# Sequence variants of a minibinder against FliT

The target was the flagellar protein FliT from Paenibacillus.

Target sequence: MNRIQAMISERNDDYLDLLNYAIQLDDVQWQEEILESMRKLNASEETKQEWATTEDLWRQFDKINSRLTEIYYSIRASKDDADKQRLLEQMWELKMQRIDVSRQIKSETSNIEC

Starting binder sequence: SGEEEKLFIRMLDEGFDYFLELALKAGKKKPTPEDLAETLEESRKNFPDISEDDFEEFSEFLAYFFNFVRNH

All structures and outcomes here were computed rather than measured, with each replacement judged by how a structure prediction model scored the interface.

## 1. F68I

F68I, in the binder's third helix, gave a large predicted gain. The phenylalanine had rested against target E89 and W92, whereas isoleucine kept W92 and reached Q85 and L88. A compact, branched hydrophobe probably fitted this stretch of target helix better than a flat ring. The mutant became the parent sequence.

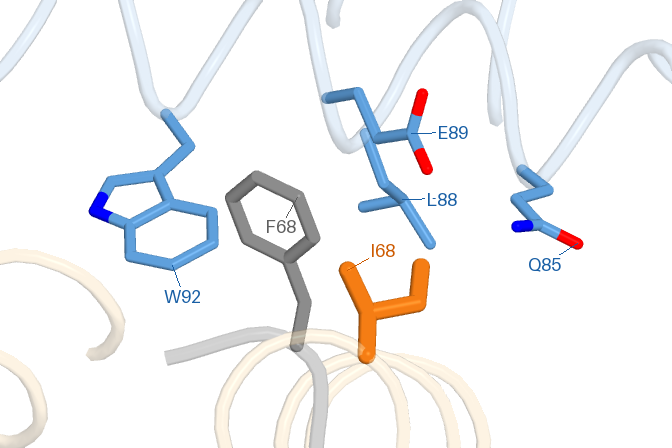
F68I beside target Q85, L88, E89 and W92, with the old side chain gray, the new one orange and target residues blue. These views use one predicted model apiece and draw its polar contacts as dashes; the discussion ignores those that don't recur across predictions.

## 2. A23W

A23W, in the first helix, was superior by the score and was carried forward. Alanine had made no consistent contact, but tryptophan reached target W92 and M96, plausibly extending the buried nonpolar surface. Binder Y64 also picked up a contact with target D81.

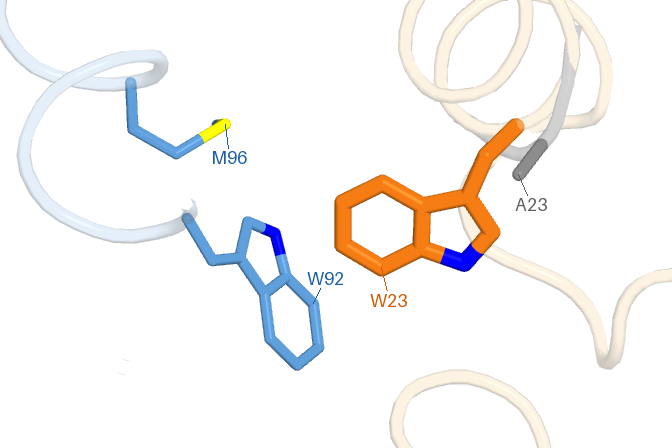
A23W with target W92 and M96.

## 3. D17E

Lengthening a first-helix acid with D17E made no appreciable difference to the score. Glutamate preserved the salt bridges to target K95 and R98, though it no longer packed against K95. Charge seemed to matter more than length here, and the parent sequence kept D17.

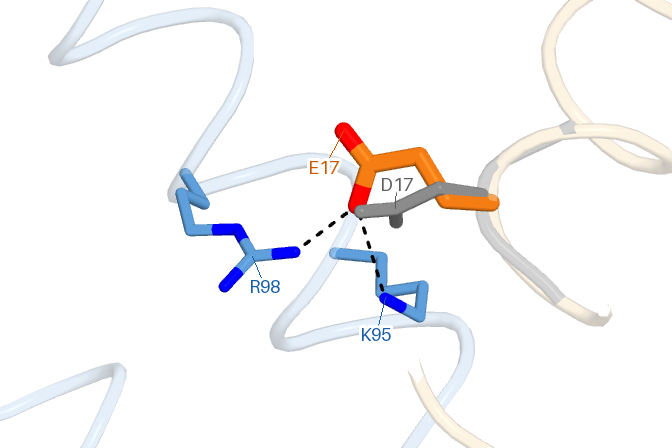
D17E with target K95 and R98.

## 4. I9Y, L12W and D13W

The first-helix replacements I9Y, L12W and D13W were strongly disfavored by the calculation and were dropped. All three original residues had touched target Y72, and D13 had also paired with target K95 and R98. The mutant could not be placed reliably, so crowding and loss of the acid were only possible explanations.

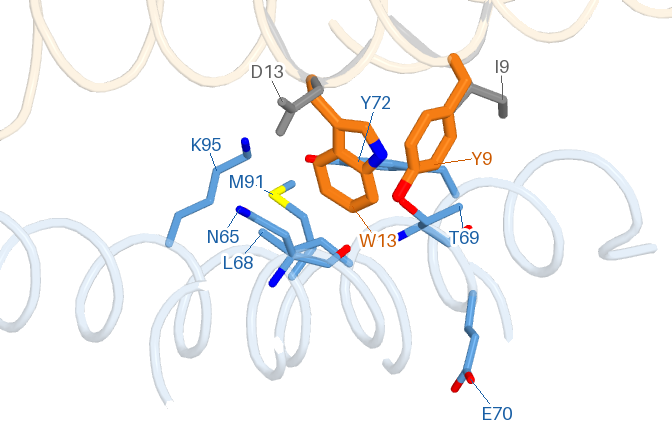
D13W and I9Y laid onto the parent's pose, near target residues including T69, Y72 and K95.

## 5. W23Y

W23Y produced a large predicted loss, so tryptophan stayed. Tyrosine still touched target W92 but missed M96, and binder I68 lost its own contact with W92. The larger indole apparently spanned both target residues and supported the neighboring packing in a way that a single ring could not.

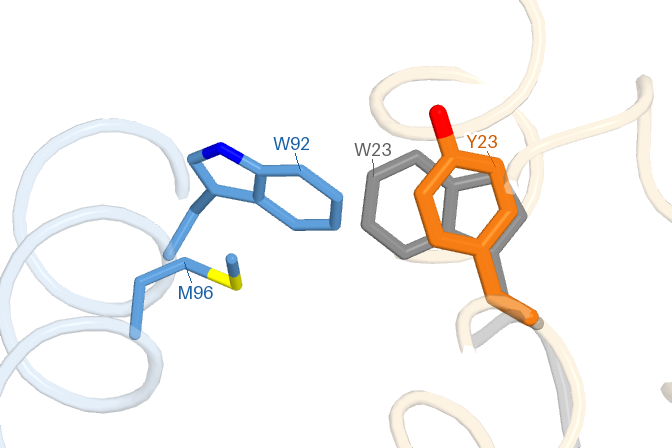
W23Y with target W92 and M96.

## 6. I9M, D13W and Y64R

Combining I9M and D13W in the first helix with Y64R in the third was computed to be unfavorable. Binder M9 retained target Y72 and Y73, and R64 formed a salt bridge to target D81. Binder W13 found new packing but gave up the salt bridges to target K95 and R98. That was a plausible cost, although this mutant could not separate the replacements, and none was kept.

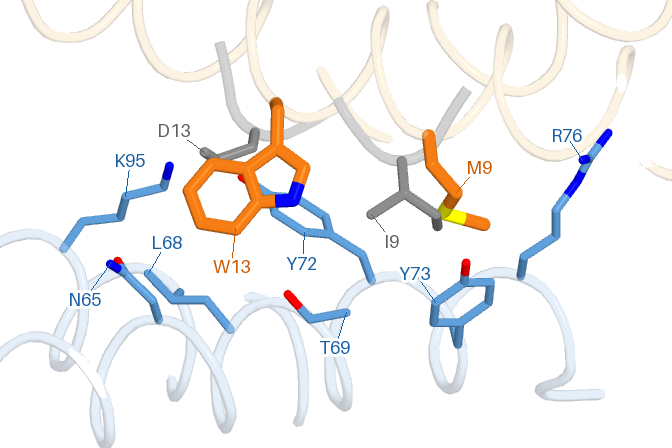
D13W and I9M among target residues including L68, Y72, Y73 and K95.

## 7. V69E

V69E, late in the third helix, was inferior by the score and was discarded. Valine had lain against target W92, while glutamate found no lasting partner. A carboxylate was presumably a poor substitute for a small hydrophobe beside that indole ring.

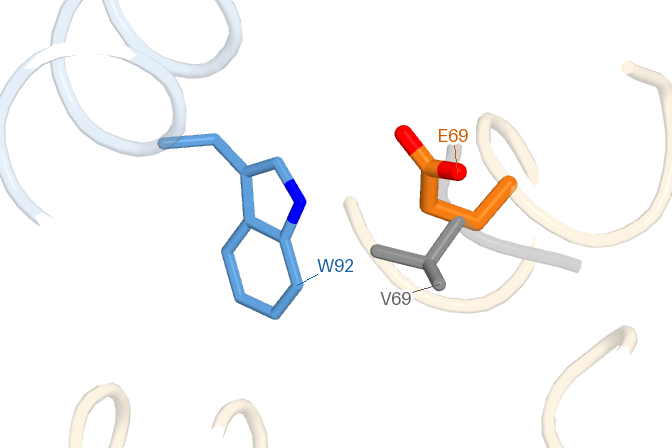
V69E with target W92.

## 8. E57D

Shortening a third-helix acid with E57D led to a predicted loss. Both acids formed a salt bridge with target R76, but only glutamate also packed against it, suggesting that the extra methylene was useful. Binder F16 lost its contact with target Y72 as well. The parent sequence retained E57.

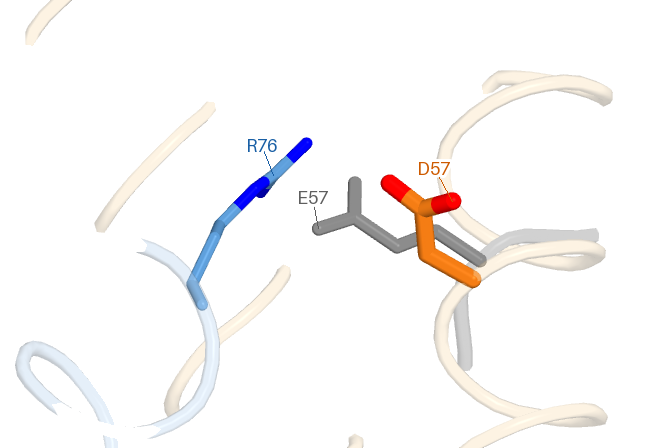
E57D with target R76.

## 9. I9E, L12V and F16L

The first-helix mutant carrying I9E, L12V and F16L scored about level with the parent sequence and was not adopted. Binder F16 had touched target Y72, L88, M91 and K95, of which leucine kept only K95. Binder V12 stayed against target Y72, while D13 lost its hydrogen bond to that ring's hydroxyl. New hydrogen bonds from binder E9 to target T69 and Y72, and a salt bridge from binder E5 to target R76, may have compensated.

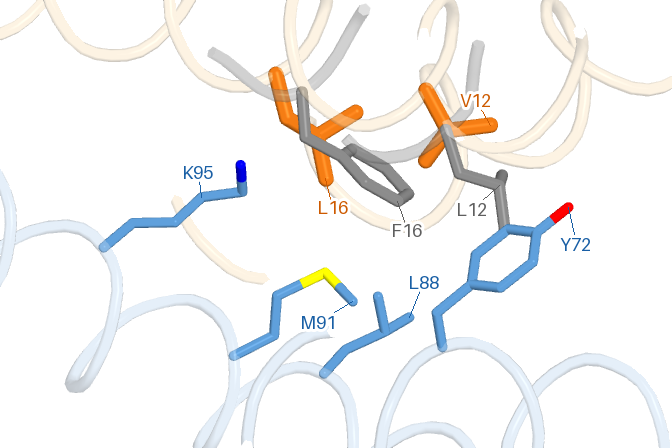
F16L and L12V with target Y72, L88, M91 and K95.

## 10. K6W, F61L and Y64M

Together, K6W in the first helix and F61L and Y64M in the third were favored by the calculation. Binder W6, like the lysine before it, only grazed the target. L61 kept target I75 but gave up R76 and K84. M64 lost the tyrosine's hydrogen bond to the backbone of target D81 and lay against D81, K84 and L88.

Aliphatic side chains may have settled more easily here than rings, but the contacts did not clearly explain the gain or single out a replacement. All three entered the parent sequence.

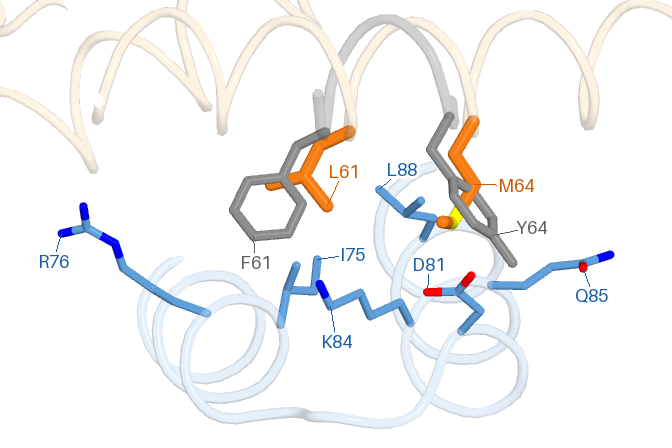
Y64M and F61L with target I75, R76, D81, K84, Q85 and L88.

## 11. D54P

D54P, in the third helix, was computed to be roughly neutral and was not kept. Proline gave up the salt bridge to target R76 and scarcely reached that residue. The bridge seemed dispensable, perhaps because binder E57 engaged the same arginine.

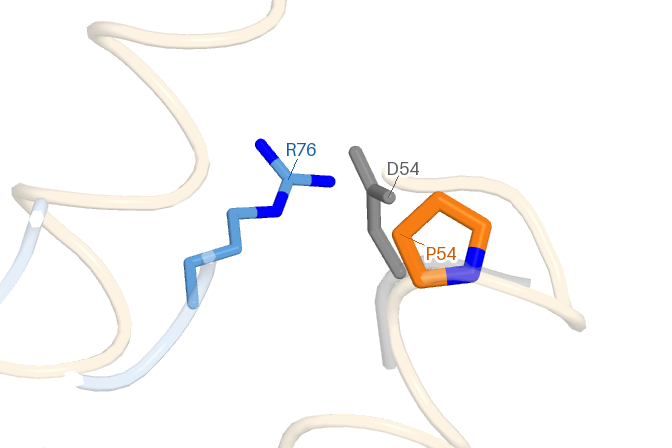
D54P with target R76.

## 12. D17I

D17I was disfavored by the calculation, leaving the parent sequence unchanged. Isoleucine still leaned on target K95 but could not form the salt bridges to K95 and R98. Alongside the neutral D17E result, this pointed to a need for negative charge at binder position 17.

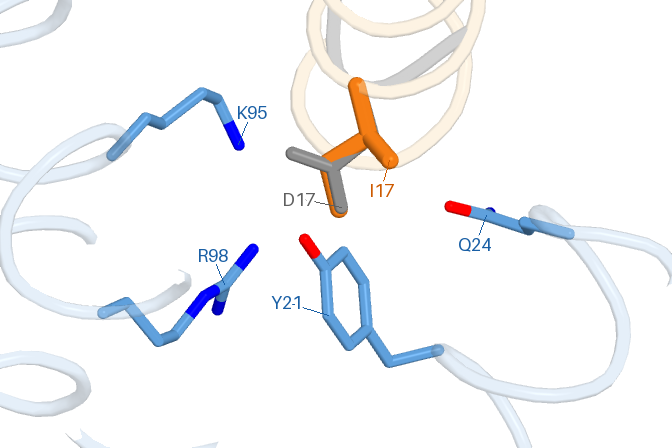
D17I with target Y21, Q24, K95 and R98, the old binder laid onto the new pose.

## 13. F16N

The first-helix replacement F16N brought a predicted loss and was set aside. Asparagine kept target M91 and K95 but lost L88, as did binder F65. Leucine had also missed L88 in mutant 9 without a net penalty, so the polar amide may have been the problem, although that mutant's other replacements clouded the comparison.

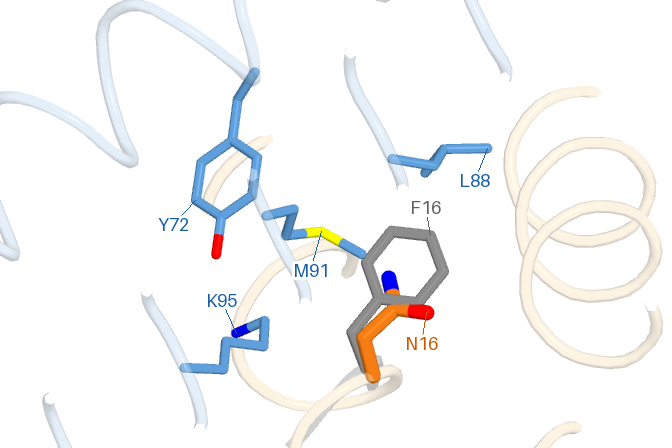
F16N with target Y72, L88, M91 and K95.

## 14. L12I, D13Q and F16Y

With L12I, D13Q and F16Y in its first helix, this mutant was far inferior by the score and went no further. Binder I12 and Q13 both touched target Y72, but the neutral glutamine lacked the aspartate's hydrogen bonds and salt bridges. Binder Y16 held target L88 and M91 while losing K95. The missing charge was a likely contributor, though the added hydroxyl could also have mattered.

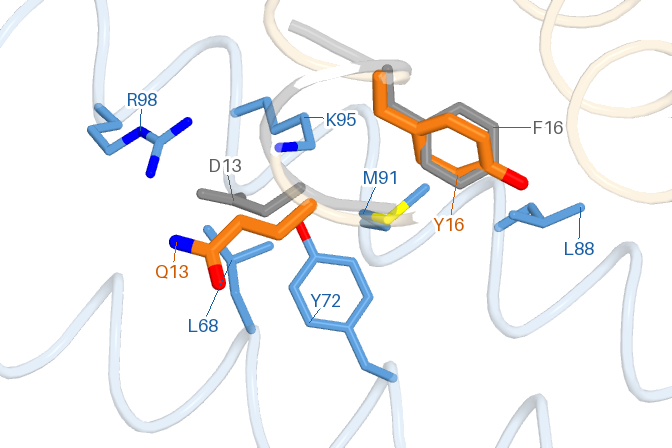
F16Y and D13Q with target L68, Y72, L88, M91, K95 and R98.

## 15. L12I

L12I alone gave neither a predicted gain nor a loss, and leucine stayed. Either isomer sat against target Y72. The large loss in mutant 14 therefore probably arose from D13Q, F16Y or the combination of replacements.

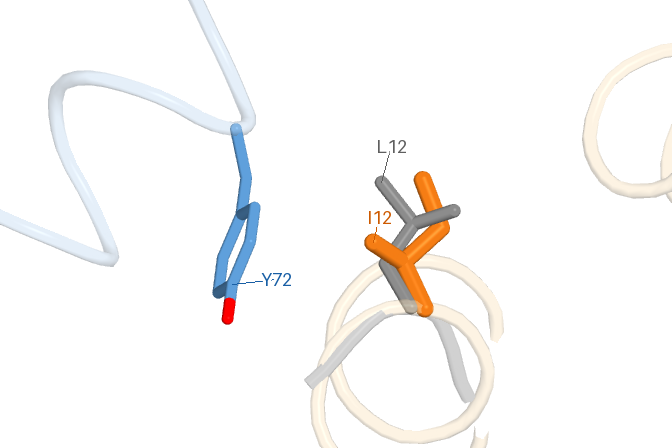
L12I with target Y72.

## 16. F8V, L12K and D54S

F8V and L12K in the first helix, with D54S in the third, left the score essentially unchanged. Binder V8 and S54 largely withdrew from target R76. K12 still lay against target Y72, presumably through its methylenes, despite bringing a positive charge near R76. These positions appeared permissive, and the parent sequence stood.

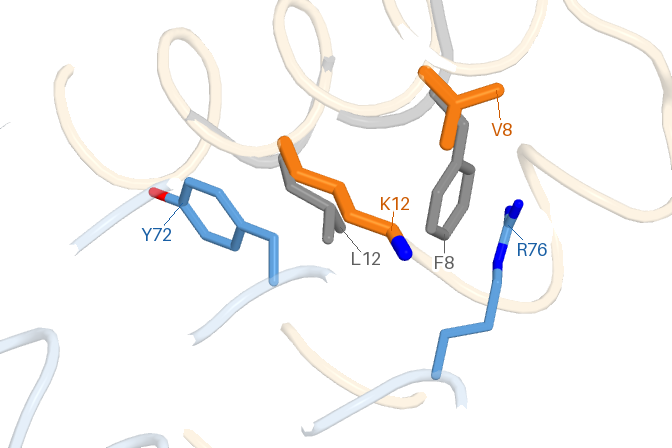
L12K and F8V with target Y72 and R76.

## 17. D13W

On its own, D13W was computed to be unfavorable and was not retained. Tryptophan spread over target N65, L68, T69 and Y72 and preserved the backbone hydrogen bond to K95. However, it lost the hydrogen bond to Y72 and the salt bridges to K95 and R98. Broader packing apparently could not repay those polar interactions.

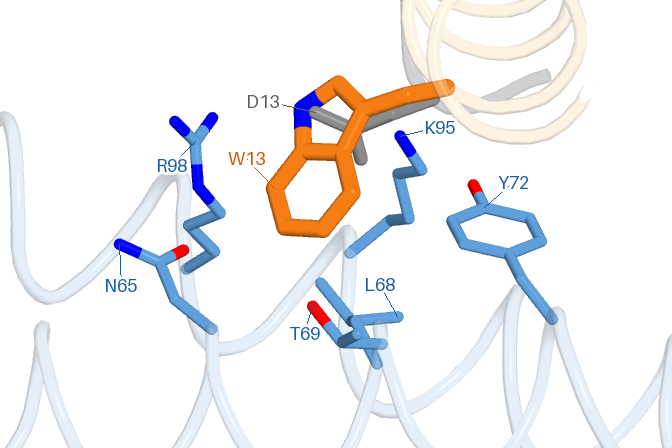
D13W with target N65, L68, T69, Y72, K95 and R98.

## The best design and what the predictions favor

Mutant 10 was the best overall, carrying K6W, A23W, F61L, Y64M and F68I. It was far superior to the starting binder by the score, and its interface was predicted with confidence.

Final binder sequence: SGEEEWLFIRMLDEGFDYFLELWLKAGKKKPTPEDLAETLEESRKNFPDISEDDFEEFSELLAMFFNIVRNH

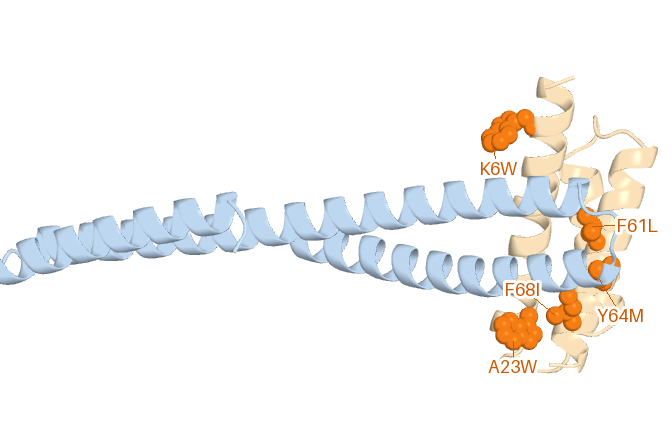
The final complex, with the target pale blue, the binder pale orange and side chains that differ from the start as orange spheres.

The predictions favor acids at binder positions 13 and 17, facing target K95 and R98. Every mutant that removed D13 fared worse, while position 17 accepted either aspartate or glutamate. At binder position 57, opposite target R76, the longer glutamate was preferred.

They also favor well-fitted hydrophobes over target L88, M91, W92 and M96: tryptophan at binder position 23, isoleucine at 68, valine at 69 and probably a nonpolar residue such as phenylalanine at 16. Binder L20 and F65 also touched this patch but were never varied. Binder L61 and M64 were supported only as a set with W6, and positions 8, 12 and 54 tolerated several replacements.

By these calculations, a binder should avoid losing the charge at 13 or 17, shortening the acid at 57, shrinking the ring at 23, or putting polar side chains at 16 or 69.